The target is an SCP domain-containing protein from Diptera, the true flies; the sequence used here may be just one domain of it.

Target sequence: MTDQFKQEVLAEHNRLRAQHSAAPLVLDESMCQYAQAWANNLASKNILQHRTEKRFGENLYVVFGKASCSGADAVQSWYKEIKDYTFAQPDPGVKFSKVGHFTQVVWKSSKRLGVGMGIASGGNGVYVVCNYDPPGNFKNRYAENVTNK

Starting design, an 83-residue minibinder: DLEKFKKELKKKIEELAKKHPEYPPHTSFLRILNKAAEKGAYVIVFIVLDKDKISEDFAKDFFKTLKTISEVYPNITFEVKRN

Backbone model:
């Protein structure tokens, strides 16, 4: 994974977070090493599974059939879930599966970001892992952490 | 040839569905792929996985199928997210 890829992921997070009154995230190199290890594991097994260790918040993404993936592509895919988010009813409840990536991207109390990117054998399959500390998506904490544009 | 492409895509999805009869056929998935293929040379399919509804064996076969489709039909891209 290149430094450019990490910076693209960070920059797109922070561009979107600014629109939602969330402070910028900071890359944490130990969290990037942590995320990279999981991305390598996912790419080697050709699966998309959350890490069993619940240390950080986590967004996962894979793309097949595309020669390259920018860091912004993954973040934009997660963020587009905003179209399904109801700011007047902040806790998503049963709608979590439709909006939970977006809410983590803009979660105000998250401060540090780890980024990992793994490429499957043969080059088809780009796996992206983002870890967040503190984790987001706590029940009853959406109103204070997910602000409308 | 678009019609030959659609037939081969349908066949691969049906093979996946036959192997995993515990999951209902995804007619909306096939409809989305066909519509996307009609719109141009490049197709991006967005998929969100819900862990509570998918066995590990199905997930492995599903990802293998997506990878195979994208290798045989290079104008199809799959973007998958995980909850």
């Amino acid at each position: 994974m290149t430094d450019q890829f990490k910076q693209e992921v960070l920059a797109e997070h922070n561009r979107l977070r600014a629109q939602h009154s969330a402070a910028p995230l900071v890359l944490d190199e130990s969290m990037c090493q942590y995320a990279q290890a999981w991305a390598n594991n996912l790419a080697s097994k050709n699966i998309l599974q959350h890490r069993t260790e619940k240390r950080f918040g986590e967004n996962l993404y894979v793309v097949f059939g595309k020669a390259s993936c920018s860091g912004a592509d993954a973040v934009q895919s997660w963020y587009k879930e905003i179209k399904d988010y109801t700011f007047a009813q902040p806790d998503p409840g049963v709608k979590f599966s439709k909006v939970g990536h977006f809410t983590q991207v803009v979660w105000k109390s998250s401060k540090r970001l780890g980024v990992g990117m793994g490429i499957a054998s043969g080059g088809n399959g780009v796996y992206v892992v983002c870890n967040y500390d503190p984790p987001g998506n706590f029940k009853n904490r959406y109103a204070e952490n997910v602000t409308n544009k | 040839d678009l019609e030959k492409f659609k037939k081969e895509l349908k066949k691969k999805i049906e093979e996946l569905a036959k192997k995993h009869p515990e999951y209902p056929p995804h007619t909306s998935f096939l409809r989305i792929l066909n519509k996307a293929a009609e719109k141009g040379a490049y197709v991006i399919v967005f998929i969100v996985l819900d862990k509570d509804k998918i066995s590990e064996d199905f997930a492995k076969d599903f990802f293998k199928t997506l990878k195979t489709i994208s290798e045989v039909y290079p104008n199809i891209t799959f973007e998958v997210k995980r909850n």

The site centers on the target strand from L60 to F64. On one side lie the N46 to H50 loop and S121, N124 and Y127; on the other are the helical residues S77, W78, K80, E81, S97 and H101. The binder's third strand pairs with the target strand, and its third helix rests on target I47, L48 and F64. All structures and binding effects here come from computed models of the complex, not from measurement. Each candidate is compared with the incumbent, the best design so far.

## Candidate 1: F78I

Binder F78, in the third strand, packs on target F64 and hydrogen-bonds to it, backbone to backbone. The F78I variant is predicted to bind more strongly and becomes the incumbent. Isoleucine keeps both interactions, although binder T77 loses its hydrogen bond to the target G65 backbone. The contacts don't explain the gain, but a compact, β-branched side chain may suit this strand better than a ring.

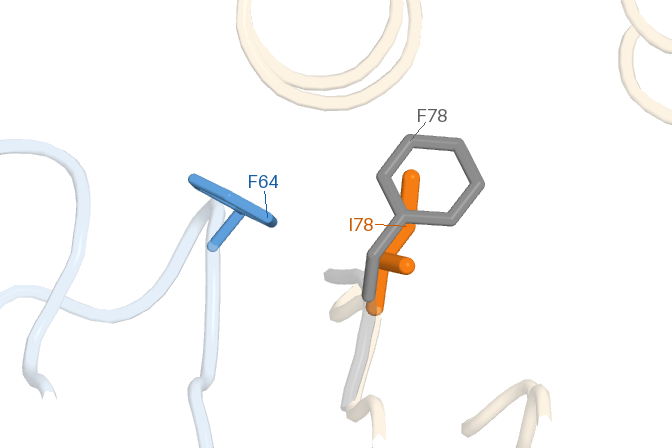
F78I beside target F64, with the old side chain in gray, the new one in orange and the target in blue. The close-ups each come from a single predicted structure, whose polar contacts are dashed; the text goes by what most predictions agree on, which may be fewer bonds.

## Candidate 2: R31E

Binder R31, in the second helix, lies against target K98. The complex with the R31E variant is predicted to be less tight, so R31 stays. Glutamate looks like a natural partner for lysine, yet it hardly reaches K98 and forms no salt bridge. Arginine's length may matter more here than charge.

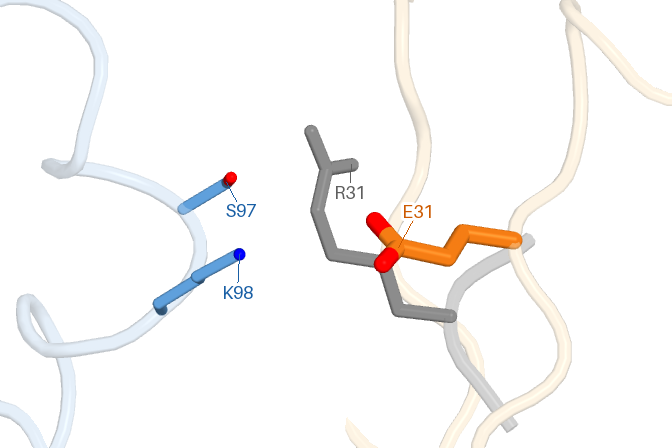
R31E with target S97 and K98.

## Candidate 3: V80I and R82Y

Binder V80 pairs with target V62 and packs on it and L48. Binder R82 packs on L48 and hydrogen-bonds to its backbone, while its own backbone bonds to target H50 and H101. Carrying V80I and R82Y, the design is expected to be a weaker binder, and both swaps are dropped. I80 trades target L48 for F64. Y82 lies along L48, Q49 and H50 but loses the hydrogen bonds to L48 and H50. Those losses may contribute, though neither swap is tested alone.

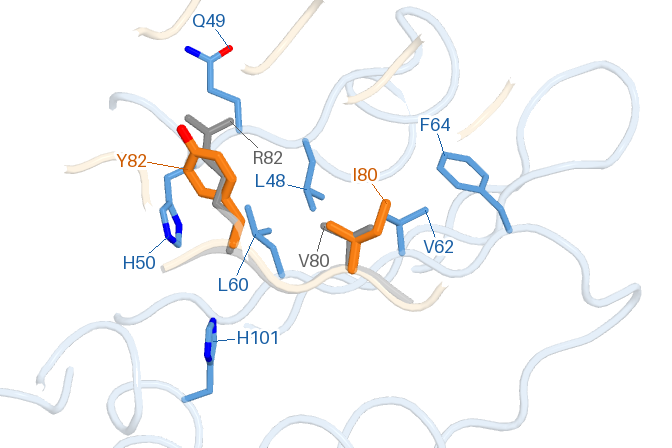
V80I and R82Y among target L48, Q49, H50, L60, V62, F64 and H101.

## Candidate 4: F63L

Binder F63, in the third helix, covers target I47, L48 and F64. F63L is predicted to be favorable for binding and is carried forward. Leucine keeps these contacts and also reaches target Y127, while binder N83 gains a hydrogen bond to the target S97 backbone. A smaller aliphatic group may settle into this hydrophobic patch more easily than a rigid ring.

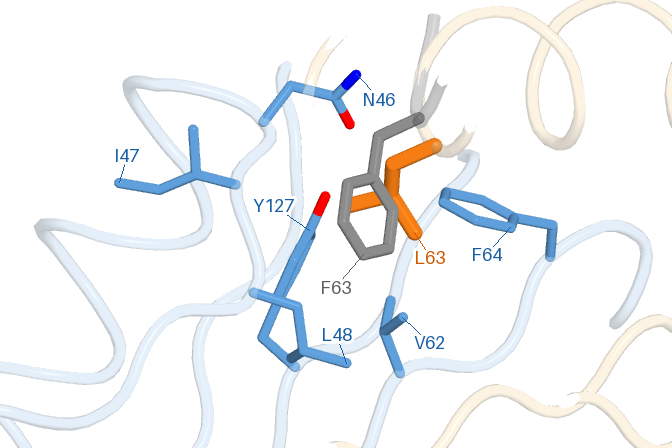
F63L with target N46, I47, L48, V62, F64 and Y127.

## Candidate 5: T77V

Binder T77, in the third strand, packs on target K66. The T77V variant is expected to bind more strongly and takes over as the incumbent. Valine still touches K66, while the contacts from binder L63 to target Y127 and from binder N83 to the target S97 backbone lapse. No new contact accounts for the gain. The threonine hydroxyl had already lost its target partner, so a methyl group may sit better against lysine's hydrocarbon stem.

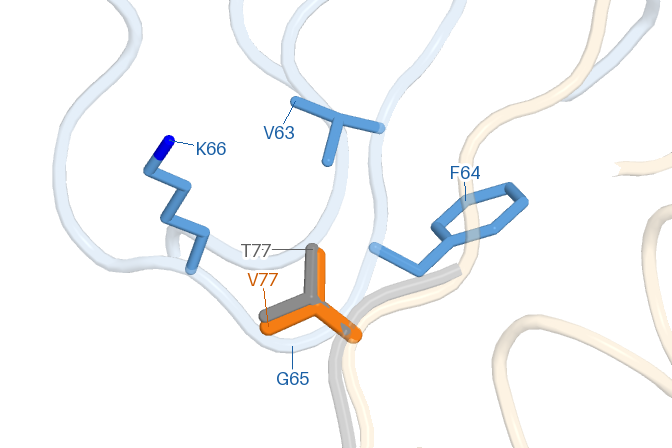
T77V with target V63, F64, G65 and K66.

## Candidate 6: V43I and L63V

Binder V43, in the second strand, has no consistent contact with the target; binder L63 packs on target I47, L48 and F64. With V43I and L63V, the modelled complex is tighter, and both swaps are kept. I43 remains off the interface. V63 holds I47 and F64 but lets go of L48, and binder K64 and K67 now rest on target N46. The smaller residue may let the helix settle closer, or I43 may improve internal packing; the effects cannot be separated.

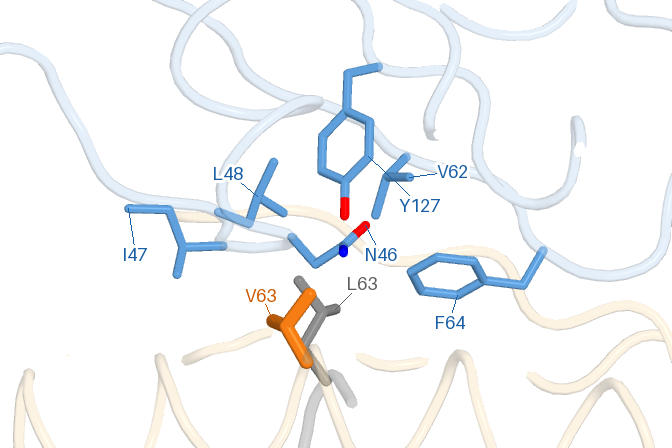
L63V with target N46, I47, L48, V62, F64 and Y127.

## Candidate 7: S70Y

Binder S70, in the third helix, hydrogen-bonds to target N124. Carrying S70Y, the design is predicted to be a much weaker binder, so serine stays. Tyrosine packs on target F64, G65 and N124 but gives up the hydrogen bond, and binder K67 loses its hold on target F64 and the S121 backbone. The ring probably needs more room than this spot offers.

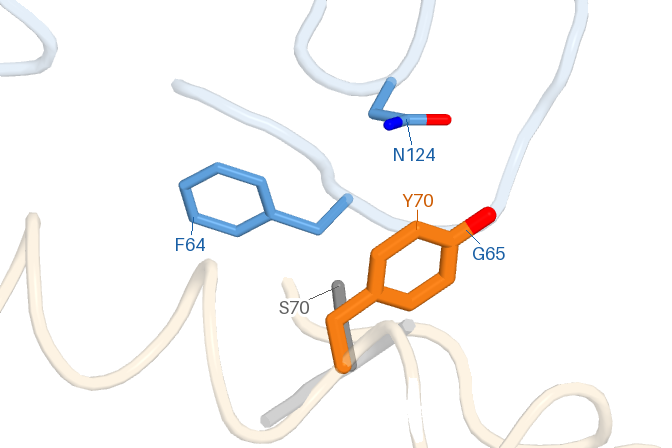
S70Y with target F64, G65 and N124.

## Candidate 8: E56R

Binder E56, early in the third helix, only grazes target Q49 in the incumbent. E56R is computed to be unfavorable for binding and is set aside. Both the arginine and binder K60 now pack on Q49, so the contacts don't explain the decline. A positive charge one turn from K60 may be less comfortable than an acid.

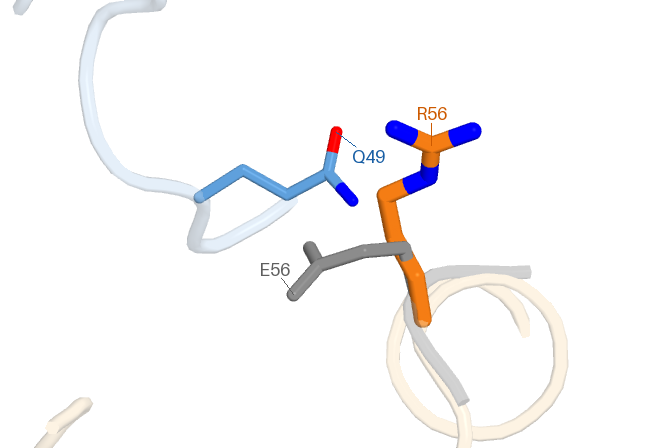
E56R beside target Q49.

## Candidate 9: I78M

Binder I78 pairs with the backbone of target F64 and packs against that residue. The I78M variant is predicted to bind less strongly, and isoleucine remains. Methionine keeps both interactions, but binder E71 loses a hydrogen bond to target N124. A flexible, unbranched side chain may support the strand less well.

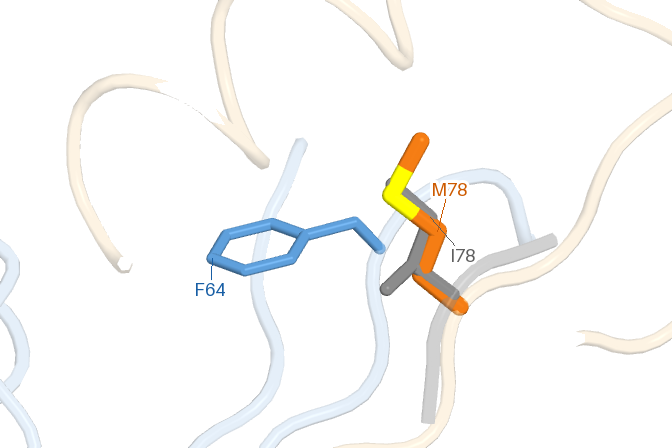
I78M beside target F64.

## Candidate 10: E79M

Binder E79, in the third strand, packs on target Y61 and hydrogen-bonds to it. The complex with the E79M variant is predicted to be far less tight, and the swap is rejected. Methionine packs on target Y61 and V63 but loses the hydrogen bond. Binder K67 also loses bonds to target S121 and N124, and binder V80 leaves target F64. Extra hydrophobic contact seems a poor substitute for a carboxylate accepting the tyrosine's hydrogen bond.

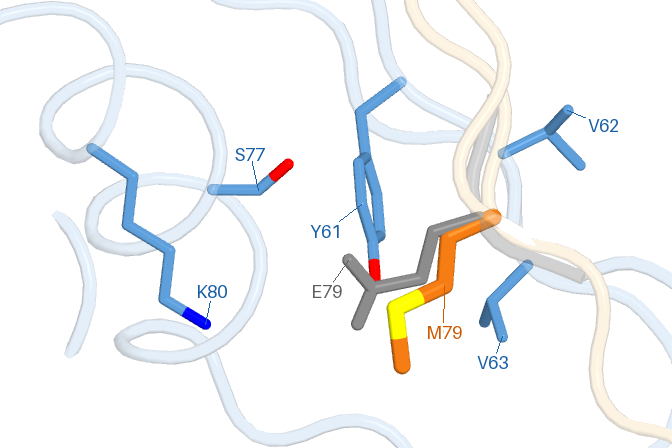
E79M with target Y61, V62, V63, S77 and K80.

## Candidate 11: R82F

Binder R82 packs on target L48 and L60, and its backbone bonds to target H50 and H101. Carrying R82F, the design is expected to bind far more weakly, so arginine is retained. The ring touches L48, Q49, H50 and L60, and binder R31 gains a salt bridge to target D84, but the backbone bond to H50 disappears, as it did with tyrosine. An aromatic ring may push the end of the strand out of position.

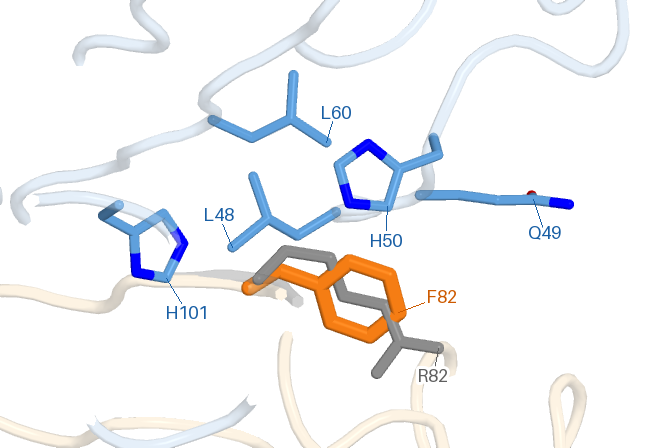
R82F among target L48, Q49, H50, L60 and H101.

## Candidate 12: E79K

This swap reverses the charge of binder E79, the hydrogen-bond partner of target Y61. E79K is predicted to be strongly unfavorable and is discarded. The binder adopts a different pose, in which the lysine merely brushes target K80. Losing the Y61 bond probably matters, and repulsion from K80 may add to the cost.

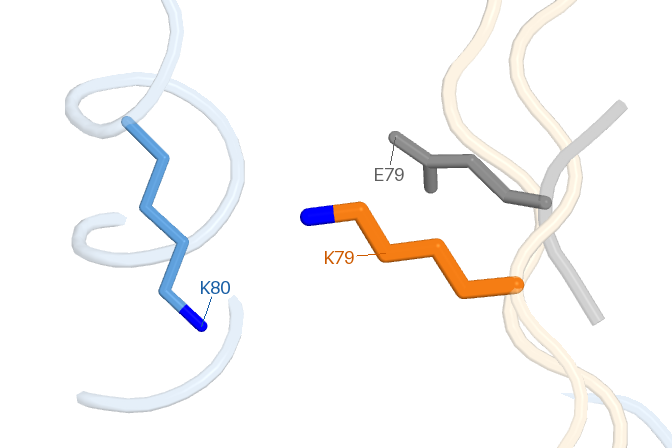
E79K near target K80, with the old binder laid onto the new pose.

## Candidate 13: F46E

Binder F46, in the second strand, makes only glancing contact with target K80. The F46E variant is predicted to bind much less strongly, and the incumbent stands. Glutamate forms a salt bridge with K80, but binder K67 loses its bonds to target S121 and N124, and binder V80 leaves target F64. The phenylalanine may support the binder's own fold, a job an acid would do poorly.

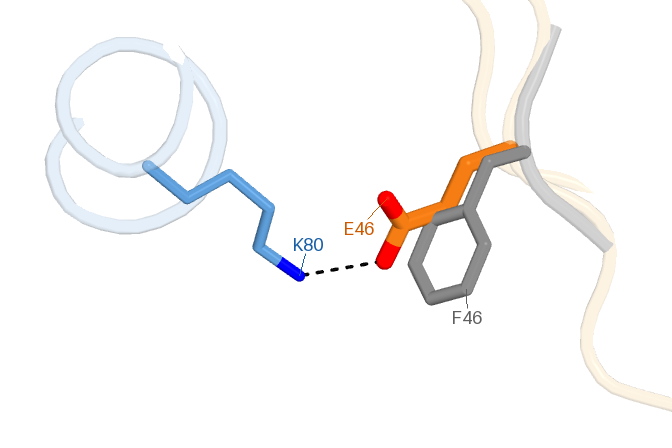
F46E beside target K80.

## Candidate 14: I78F

This swap restores the starting residue at binder position 78, where isoleucine pairs with and packs on target F64. The modelled complex with the I78F variant is far less tight, so I78 stays. Phenylalanine keeps both interactions, but binder V80 loses target F64 and binder E71 loses target N124. The ring may crowd its neighbors, and all the swaps here are consistent with a preference for a compact, β-branched residue.

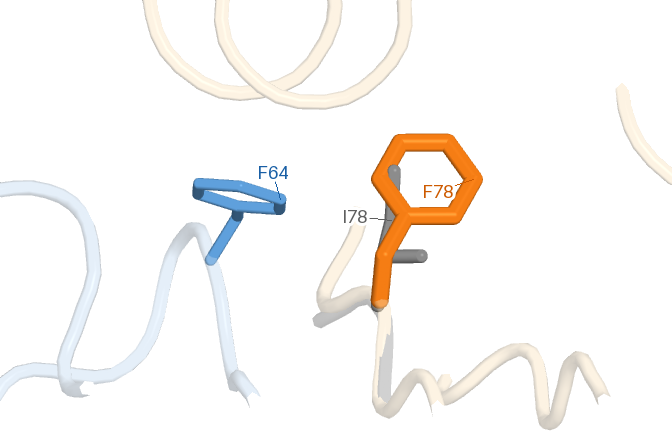
I78F beside target F64.

## Candidate 15: V63E

Binder V63 packs on target I47 and F64. Carrying V63E, the design is predicted to be a far weaker binder, and valine is kept. Glutamate retains those contacts, adds target L48, and hydrogen-bonds to the L48 backbone and target Y127. Binder L49, K64 and K67 lose contacts with target L48, N46 and S121, respectively. Burying a charge in this hydrophobic patch likely costs more than the new bonds repay.

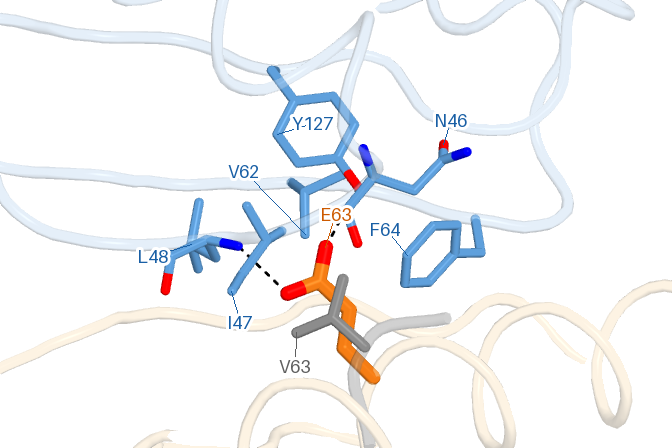
V63E with target N46, I47, L48, V62, F64 and Y127.

## Candidate 16: S70K

Binder S70 offers its small hydroxyl group to target N124. S70K is computed to be highly unfavorable for binding and is dropped. The model finds no reliable placement for this binder, so its contacts cannot be interpreted. Together with the tyrosine result, this suggests there is little room for a large side chain.

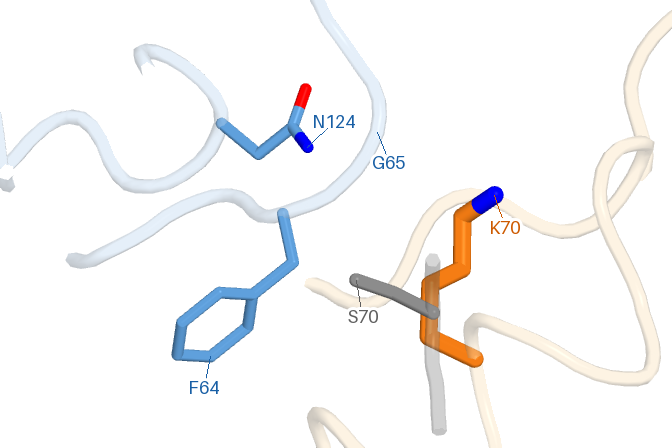
S70K with target F64, G65 and N124.

## Candidate 17: E79R

Arginine replaces binder E79, which packs on and hydrogen-bonds to target Y61. The E79R variant is expected to bind far less strongly, so glutamate remains. Like methionine, arginine packs on target Y61 and V63 without the hydrogen bond, and the same contacts of binder K67 and V80 are lost. Neutral and positive replacements both fare badly, pointing to the missing carboxylate more than to repulsion alone.

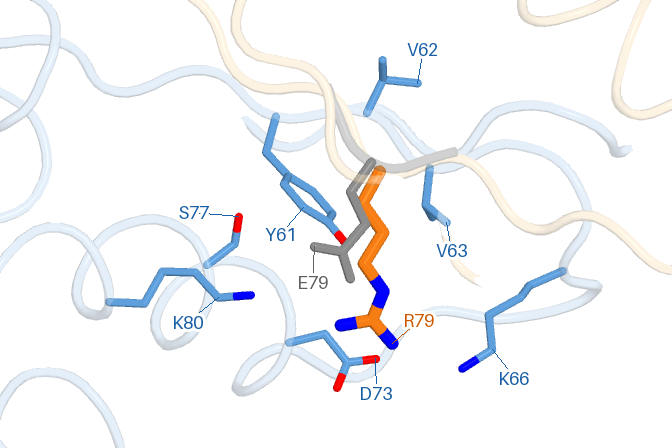
E79R with target Y61, V62, V63, K66, D73, S77 and K80.

## Candidate 18: I76W

Binder I76, in the third strand, scarcely meets target F64 and G65. The complex with the I76W variant is predicted to be much less tight, and the swap is not kept. Tryptophan engages those residues no better. Binder N83 gains a hydrogen bond to target H101, but binder K67 loses its bonds to target S121 and N124. The bulk may disturb packing within the binder.

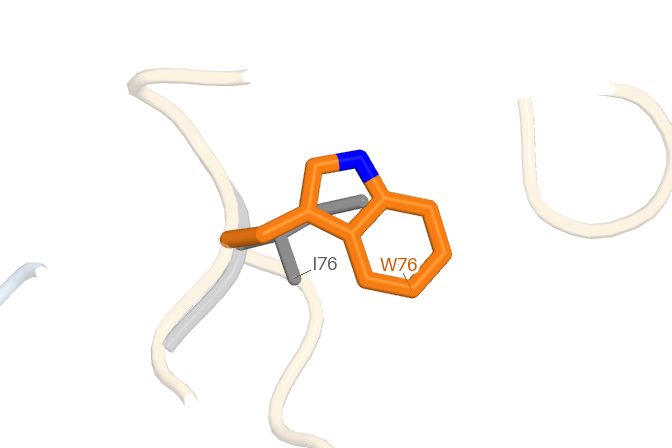
I76W, with no target residue near enough to be drawn.

## Candidate 19: K64E

Binder K64, in the third helix, rests on target N46. Carrying K64E, the design is predicted to be a weaker binder, so lysine stays. Glutamate still touches N46, and binder R82 regains its bond to the target L48 backbone. However, binder V63 loses target I47 and binder I78 no longer packs on target F64. A small shift that loosens this hydrophobic contact may be the cause.

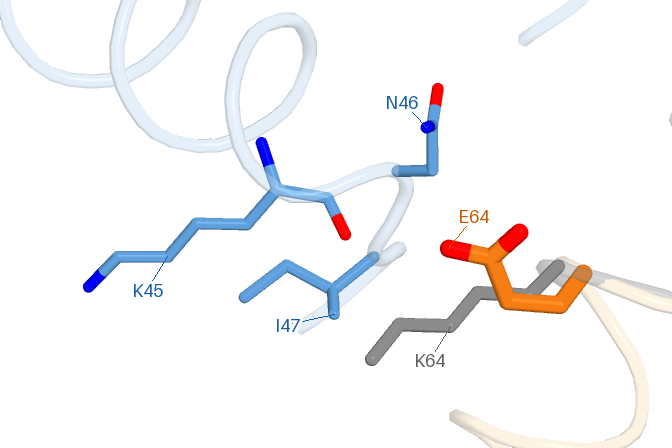
K64E with target K45, N46 and I47.

## What the target wants

The best design is candidate 6, which differs from the start by V43I, F63V, T77V and F78I. It is predicted to bind far better than the starting design, and its interface is modelled with confidence.

Final sequence: DLEKFKKELKKKIEELAKKHPEYPPHTSFLRILNKAAEKGAYIIVFIVLDKDKISEDFAKDFVKTLKTISEVYPNIVIEVKRN

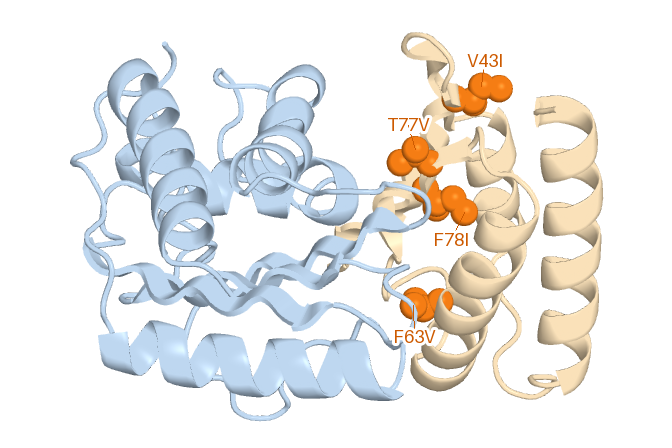
The final complex, with the target in pale blue, the binder in pale orange and the side chains that differ from the start as orange spheres.

The predictions favor a binder strand that pairs with target V62 and F64, here through binder V80 and I78. Compact, β-branched hydrophobic residues suit binder positions 77 and 78. Position 79 favors glutamate facing target Y61, and position 82 favors arginine over a ring, with its backbone bonded to target H50 and H101. Binder K81, never varied, packs on target S77, W78 and H101 and forms a salt bridge with target E81.

On the helix, the models favor a modest aliphatic residue at binder position 63 against target I47 and F64, lysine at 64 beside target N46, and a small polar residue at 70 for target N124. Binder K67 is also untested, but its bond to the target S121 backbone vanishes in many candidates with weaker predicted binding.

The predictions argue against a charge at binder position 63, bulk at 70, 76 or 78, and removing the acid at 79 or the phenylalanine at 46. A new salt bridge or extra packing is no assurance of tighter predicted binding, particularly when it displaces contacts elsewhere along the strand and helix.